The starting design is a 113-residue nanobody modelled against a bacterial CopC domain-containing protein.

Target: MTPLKLKRLILFGAVIFMISPSPARGHAFPMRSEPRVGRTIVTSPQKVTIWFDGELEAAFSTIAVYNSSKQRIDKGNGRVNPSDATVLEVEIPPLPAGTYRVHWSVVAKDTHRTEGDFPFTVEGKFP

Starting nanobody: DVQLQASGGGSVQAGGSLRLSCVASQNISRFSSMGWYRQVPGSQRERVALIFGDNTYYAGSVEGRFTISRDNAKNSIYLQMNNLKPEDSAVYYCRAADDNEYWGQGTQVTVSS

Here is the predicted structure of the unmutated complex.
Amino acid sequence: MTPLKLKRLILFGAVIFMISPSPARGHAFPMRSEPRVGRTIVTSPQKVTIWFDGELEAAFSTIAVYNSSKQRIDKGNGRVNPSDATVLEVEIPPLPAGTYRVHWSVVAKDTHRTEGDFPFTVEGKFP
Amino acid sequence: DVQLQASGGGSVQAGGSLRLSCVASQNISRFSSMGWYRQVPGSQRERVALIFGDNTYYAGSVEGRFTISRDNAKNSIYLQMNNLKPEDSAVYYCRAADDNEYWGQGTQVTVSS
Repeated sequence: MTPLKLKRLILFGAVIFMISPSPARGHAFPMRSEPRVGRTIVTSPQKVTIWFDGELEAAFSTIAVYNSSKQRIDKGNGRVNPSDATVLEVEIPPLPAGTYRVHWSVVAKDTHRTEGDFPFTVEGKFP
Repeated sequence: DVQLQASGGGSVQAGGSLRLSCVASQNISRFSSMGWYRQVPGSQRERVALIFGDNTYYAGSVEGRFTISRDNAKNSIYLQMNNLKPEDSAVYYCRAADDNEYWGQGTQVTVSS
């Protein structure tokens, strides 16, 4: 059967307890992003990054960024980070002030698909 | 500082329902994610339900039975748990995250056959 290598090994110390062998690990859930969900930022970000709680299949995981007119504006290079299979990222050009929406869809190692979206807002460079 | 206070646990027969509440000391709109985890003694905490962005996510073992919801005006999230099973017995913890991670103290749920 599939070995359950969910997370890094629990090291010893005050919190020693056991690794549960059987979470329902079908899906990778988003834990954090930059830009943060719904955040208004004053500097146009160079990249959108989403951290997940499980490893992703690079071949089937995607990320895109749209402006308020639903036009795609990222650089077309969305990927699972080659150094960290839990990270999904895409580069974006300098953005004018406005509201943007990130759309993402990932496939976890166990082949289950998870998807979602969230907004962020860029303020003008000169207030 | 952020404080999270979970409540609503208790004992119930299999097939019953409970509703958990988690009240934050800060405006919850600041958090990128909020959710519920559970832990049985001797095991790691496992995710149960999560809000991230405009979407909700559920562990396969609870999907269709549990519903997470959010009330920004009350700085609270909730977990409605229906059709409870003995394997749902655990301490339930709420979690919120922005650049940091915050945990509530936990509330015990016990489901008897």

Residues are numbered sequentially along each chain, not by an antibody scheme. All structures and binding effects here are model predictions, and experiments might show something different.

The nanobody sits mainly on its CDR2. Its F52 packs against target P30, M31, R32, V37 and F118, while its Y57 lies against target F29, P30, W104 and T114. Binder L50 and the framework residue R47 also touch target F29. Salt bridges join binder R47 to target D53 and binder D54 to target R101, and binder N55 hydrogen-bonds to the backbone of target D117.

## Three aromatics and an aspartate

Assume F52→E/Y57→T/Y58→L/D99→Y is introduced. Besides the well-packed F52 and Y57, this replaces Y58, which grazes target F29, and D99, which sits near target E34. Is binding predicted to drop?

Yes, steeply. The model cannot place this mutant with confidence. Trading two packed rings for smaller polar side chains is the likely cause, though the four changes cannot be separated.

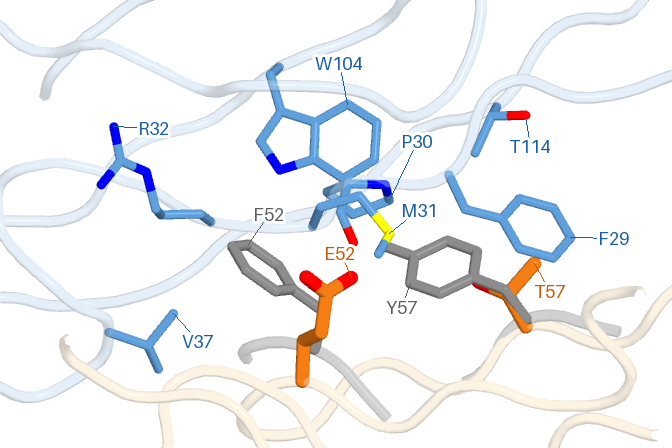
F52→E and Y57→T laid onto the earlier pose near target F29, M31, V37 and W104, with old side chains gray, new ones orange and target residues blue. Here and below, any dashes link polar atoms that lie close in one sampled model; only those that persist from model to model count as bonds in the text.

## Tyrosine at 52

F52→Y adds a hydroxyl to the ring lying among target P30, M31, R32, V37 and F118. True or false: this mutant binds less tightly than the working design?

True, it is predicted to bind less tightly. The tyrosine hydrogen-bonds to the backbone and side chain of target S33, but the pose shifts and the ring leaves F118. The new bonds apparently do not repay the lost packing and the cost of taking a hydroxyl out of water.

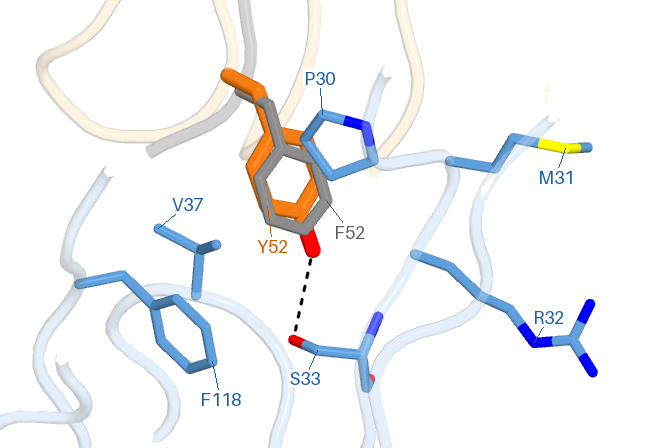
F52→Y among target P30, M31, R32, S33, V37 and F118.

## Four changes along CDR2

L50→D/F52→M/D54→W/Y57→K replaces both packed rings, the leucine on target F29 and the aspartate paired with target R101. Does this version improve on the working design?

No, predicted binding declines sharply, and no reliable pose emerges. Putting charges at 50 and 57, against a largely nonpolar surface, is one plausible reason.

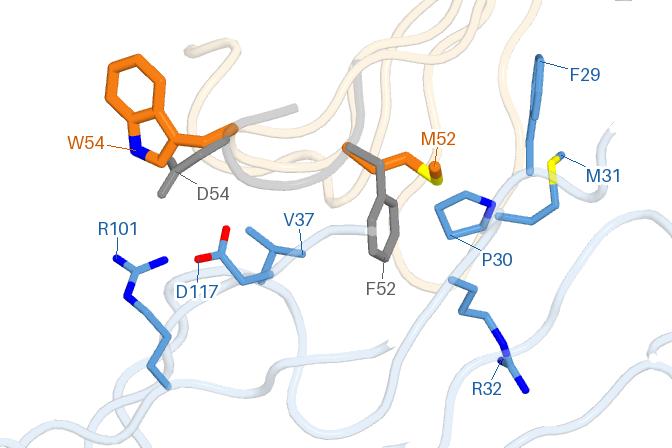
D54→W and F52→M laid onto the earlier pose near target M31, V37, R101 and D117.

## Glutamine at 54

Binder D54 forms a salt bridge with target R101 but also lies near the negative D117. What happens to binding with D54→Q?

It is predicted to stay put. The pose shifts, and the glutamine only brushes target D117. Losing an attraction and a repulsion together may roughly cancel out. The working design keeps D54.

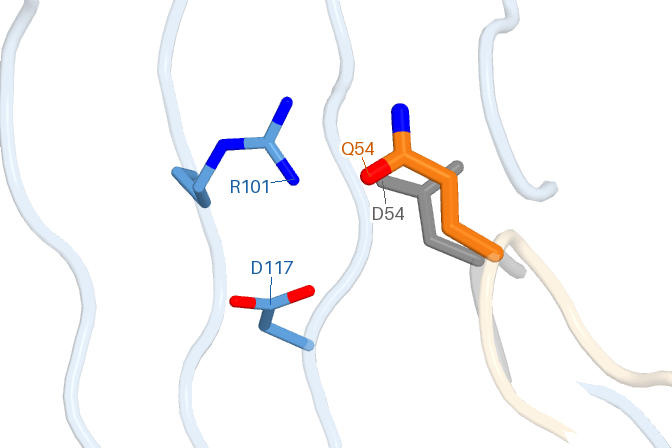
D54→Q beside target R101 and D117.

## Tryptophan at 53

Binder G53 has no side chain and makes only faint contact with target V37, D117 and F118. Would ordering G53→W give a better binder?

Yes, a better one by prediction, and it becomes the working design. The tryptophan lies against target V37, G38, F118 and P119, probably covering nonpolar surface that glycine leaves open. The pose shifts too: binder S32 leaves target V37, and binder D54 moves away from target R101 and D117.

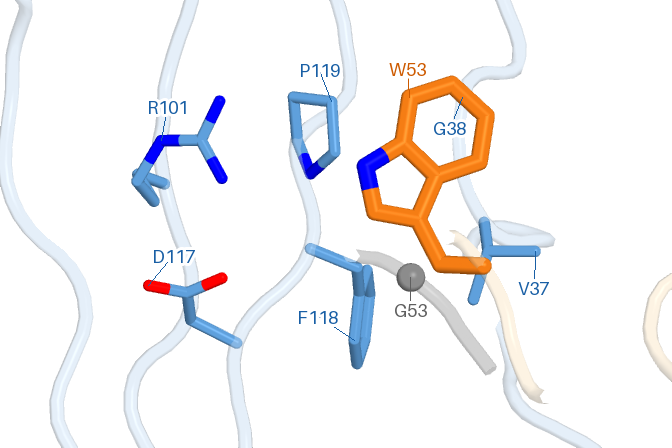
G53→W with target V37, G38, F118 and P119.

## Valine at 99

In the new pose, binder D99 forms a salt bridge with target R36 while staying close to the like-charged E34. Suppose we introduce D99→V. Is binding predicted to drop?

No, it is predicted to stay level, and D99 remains. The valine hardly reaches target R36. As at position 54, a favorable and an unfavorable charge pairing vanish together, which may explain the even result.

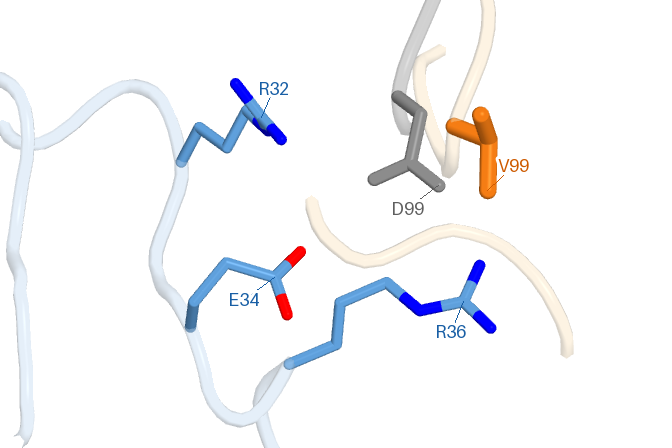
D99→V near target R32, E34 and R36.

## Tyrosine at 52, beside W53

With W53 next door, binder F52 still contacts target P30, M31, R32, V37 and F118. True or false: F52→Y loosens binding in this setting?

True, the computed binding is weaker. Again the tyrosine gains hydrogen bonds to target S33 and gives up F118. Seeing the same trade in two backgrounds suggests that this site prefers a ring without a polar tip.

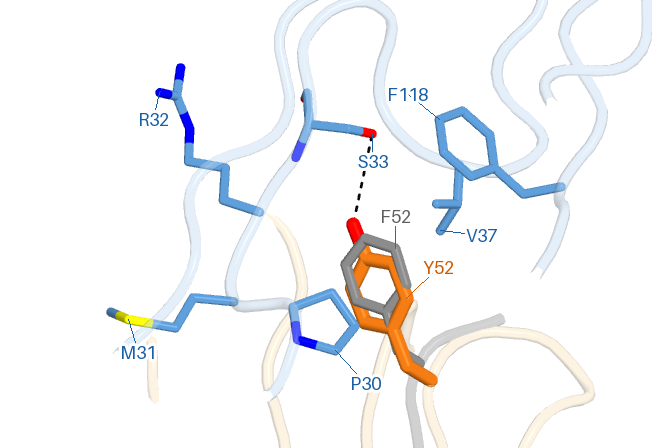
F52→Y with target P30, M31, R32, S33, V37 and F118.

## Leucine at 97

Binder A97, in CDR3, makes no lasting contact with the target. Does the A97→L version bind better than the working design?

Yes, predicted binding improves, and L97 is carried forward. The longer side chain reaches target M31 and R32, both of which offer nonpolar stretches to lean on. Binder S32 also settles against target R32, and the backbone of binder R30 gains a hydrogen bond to target R36. The benefit may come from both the leucine and a better-seated CDR1.

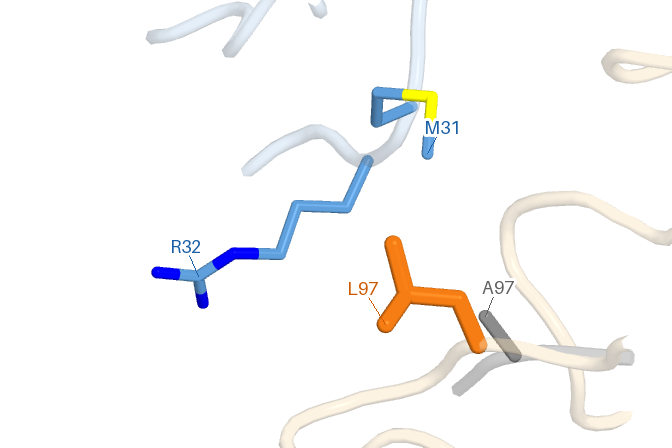
A97→L beside target M31 and R32.

## Changes in all three loops

Binder S33 touches target M31 and hydrogen-bonds to its backbone, W53 covers the patch around target F118, D98 skims target R32 and R36, and D99 pairs with R36. What happens to binding with S33→V/W53→G/D98→S/D99→E?

It is expected to fall a long way. E99 keeps the salt bridge and binder D54 regains target R101, but V33 loses the hydrogen bond and G53 leaves its patch nearly bare. Binder R30 also loses target R36, and F52 loses target M31. Removing the tryptophan probably accounts for part of the fall, given its effect alone.

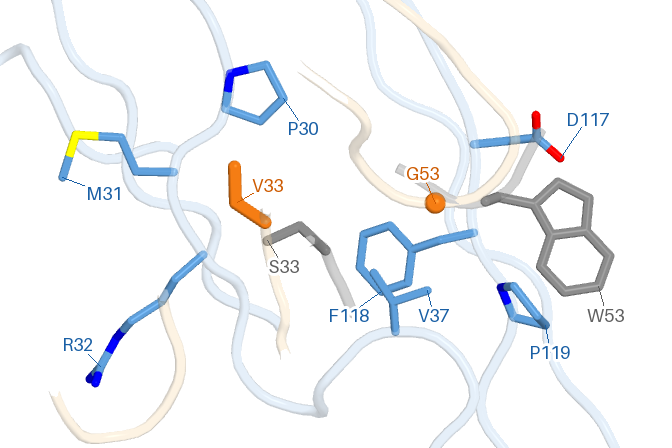
W53→G and S33→V with target M31, V37, F118 and P119.

## Phenylalanine at 57

Binder Y57 rests on target F29, P30, W104 and T114 and hydrogen-bonds to the backbone of E115. Would ordering Y57→F give a better binder?

No, an equivalent one in the model, so the working design is unchanged. Phenylalanine keeps the packing and loses only the hydrogen bond, which suggests that the ring does most of the work here.

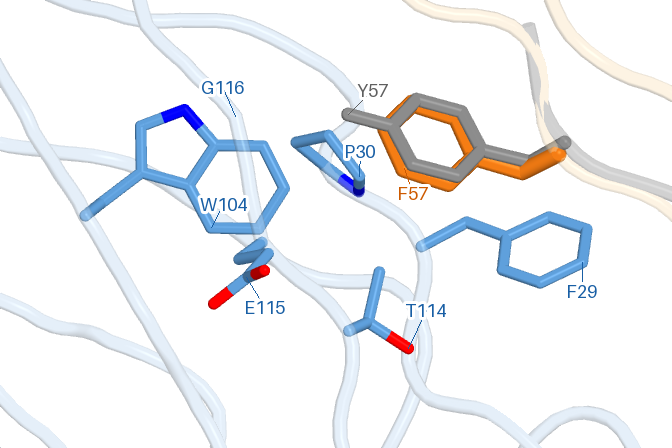
Y57→F against target F29, P30, W104, T114 and E115.

## CDR1 with positions 57 and 99

Assume F31→M/S32→R/Y57→T/D99→E is introduced. Binder F31 grazes target V37, S32 touches target R32, Y57 covers the patch around target W104, and D99 pairs with target R36. Is binding predicted to drop?

Yes, by a wide margin, and the mutant has no dependable pose. Losing the ring at 57 is a reasonable suspect, as is adding an arginine near target R32 and R36, but neither is tested alone.

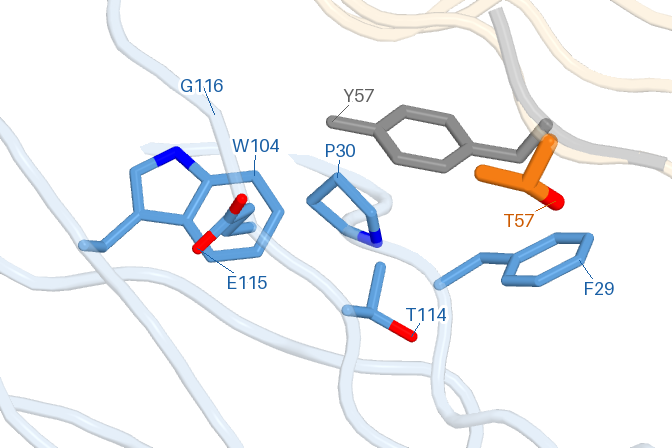
Y57→T laid onto the earlier pose near target F29, P30, W104 and T114.

## Aspartate at 32

S32→D puts a negative charge where the binder's serine touches target R32. True or false: this mutant binds less tightly than the working design?

False, predicted binding is roughly equal, and the change is not adopted. The aspartate keeps that contact and forms a salt bridge with target R36, but binder D99 loses its own bridge to R36. The arginine seems simply to swap partners.

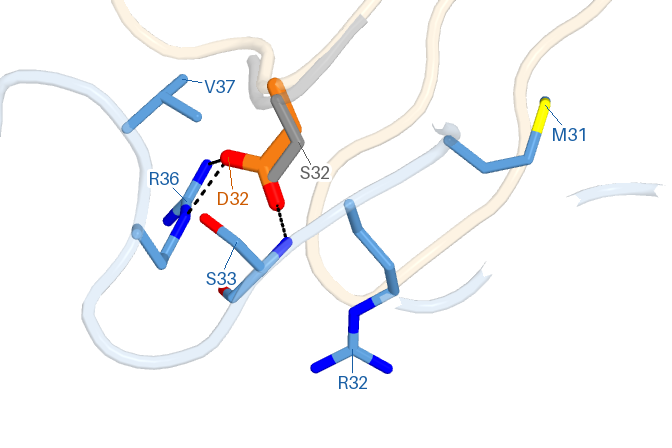
S32→D near target M31, R32, R36 and V37.

## Two changes each in CDR2 and CDR3

Binder W53 covers target V37, G38, F118 and P119, and binder N55 hydrogen-bonds to the backbone of target D117. In CDR3, D98 skims target R32 and R36, while D99 pairs with R36. Does the W53→G/N55→S/D98→S/D99→E version improve on the working design?

No, predicted binding declines greatly. Binder G53 only brushes target V37, S55 finds no stable partner, and E99 loses the salt bridge and sits near the like-charged target E34. Binder Y57 also gives up its hydrogen bond to target E115. The missing tryptophan is again a likely contributor, though the other changes may add to the loss.

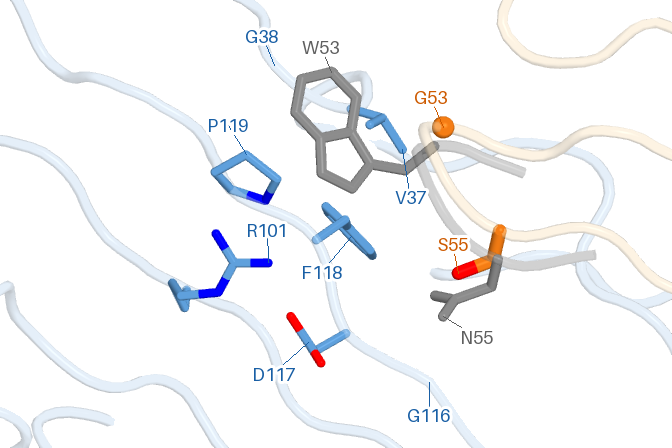
W53→G and N55→S with target V37, G38, D117, F118 and P119.

## Two changes each in CDR1 and CDR2

Binder S32 touches target R32, S33 holds target M31, L50 lies against target F29, P30 and M31, and Y57 sits on the target's W104 patch. What happens to binding with S32→D/S33→R/L50→V/Y57→F?

Modelled binding goes up, and all four changes are carried forward. Binder R33 lies along target M31, hydrogen-bonds to the backbone of P30 and forms a salt bridge with target D53. Binder D32 takes over target R36 from D99, the smaller V50 retains only target F29, and F57 keeps the ring contacts.

Since S32→D and Y57→F each make little difference alone, the arginine's long reach is an appealing explanation, perhaps with valine making room for it. No mutant isolates S33→R or L50→V, however.

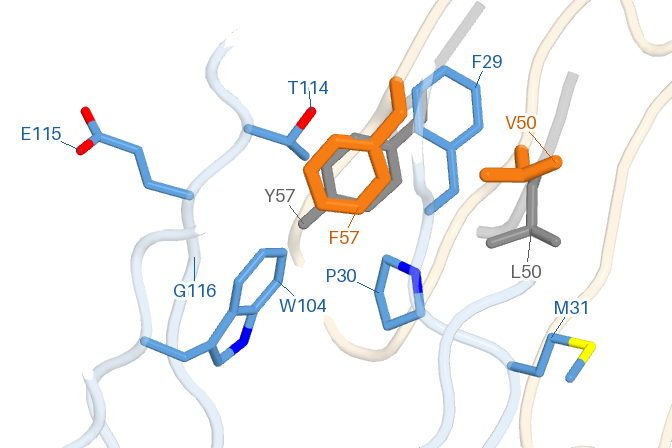
Y57→F and L50→V with target F29, P30, M31, W104 and T114.

## Aromatics at four positions

Binder D32 pairs with target R36, and F57 rests on target F29, P30, W104 and T114. Binder Y58 grazes target H27 and F29, while A59 just reaches F29. Would ordering D32→Y/F57→Y/Y58→W/A59→W give a better binder?

No, a much worse one by prediction, with no trustworthy pose. Tyrosine at 57 is tolerated in earlier designs, so suspicion falls on crowding by the two tryptophans or on the bulky, uncharged replacement at 32. Without a pose, the contacts cannot settle it.

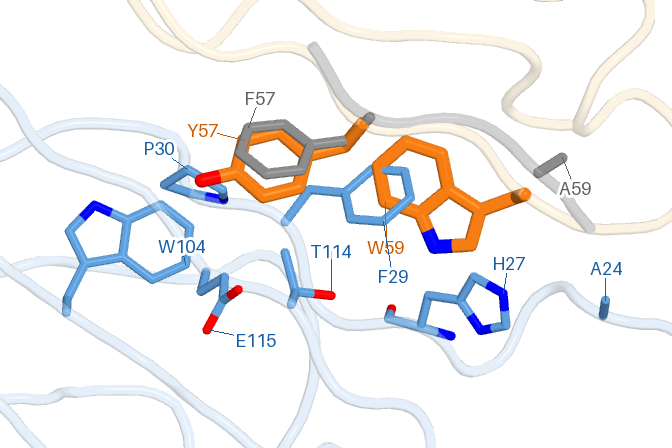
F57→Y and A59→W laid onto the earlier pose near target H27, F29, P30 and W104.

## CDR1 with positions 52 and 97

Assume F31→V/D32→E/F52→L/L97→R is introduced. Binder F31 now skims target R39, D32 pairs with target R36, F52 sits among target P30, M31, R32, V37 and F118, and L97 lightly touches target M31. Is binding predicted to drop?

Yes, severely, and the model finds no convincing way to seat the mutant. Leucine may fill the site at 52 less well than a flat ring, and an arginine at 97 could be repelled by target R32. With four changes at once, both remain guesses.

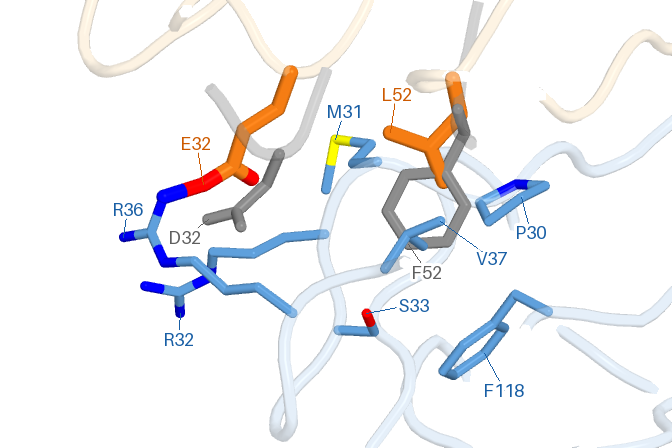
F52→L and D32→E with target P30, M31, R32, R36, V37 and F118.

## Glycine at 59

A59→G removes a methyl group that only just reaches target F29. True or false: this mutant binds less tightly than the working design?

False, computed binding is about equal, and A59 stays. The glycine makes faint contact with target H27 and F29, so the methyl group probably contributes little at this edge of the interface.

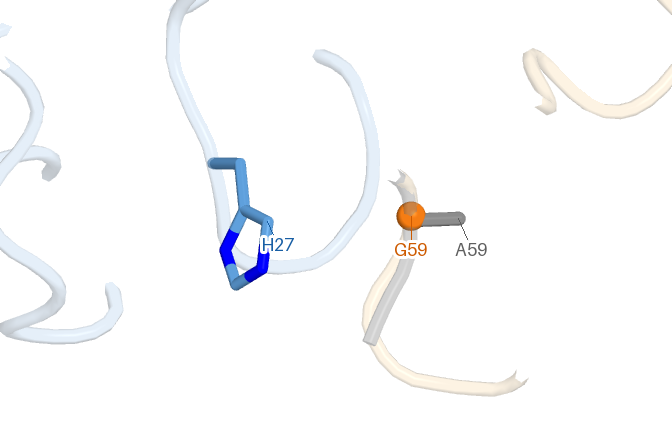
A59→G near target H27, with the old binder laid onto the new pose.

## What this target wants

The best design overall carries S32→D/S33→R/L50→V/G53→W/Y57→F/A97→L. It is predicted to bind far better than the starting nanobody, and its interface is modelled with confidence.

Final nanobody: DVQLQASGGGSVQAGGSLRLSCVASQNISRFDRMGWYRQVPGSQRERVAVIFWDNTFYAGSVEGRFTISRDNAKNSIYLQMNNLKPEDSAVYYCRALDDNEYWGQGTQVTVSS

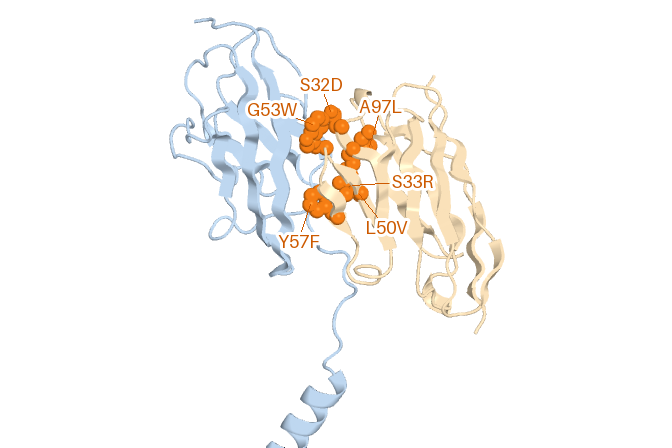
The whole final complex, with the target pale blue, the binder pale orange and the side chains that differ from the start as orange spheres.

The predictions favor three aromatic side chains in CDR2. Position 52 suits phenylalanine, set among target P30, M31, R32, V37 and F118. Position 53 suits tryptophan, which covers target V37, G38, F118 and P119. Position 57 takes phenylalanine or tyrosine about equally well against target F29 and W104. Leucine is also preferred to alanine at 97, although its contact with target M31 ends up slight.

Around these rings, the favored design has matching charges: binder R33 and R47 meet target D53, and binder D32 meets target R36. A salt bridge is not automatically a gain, since removing the one at 54 or 99, or moving one from 99 to 32, leaves predicted binding level.

The predictions argue against tyrosine at 52 and glycine at 53. Every mutant that removes the ring at 52 or 57 also fares far worse, as does the one with tryptophans at 58 and 59, though each carries other changes too. Overall, the model favors keeping this target's nonpolar patches covered, even when a polar substitute offers extra hydrogen bonds.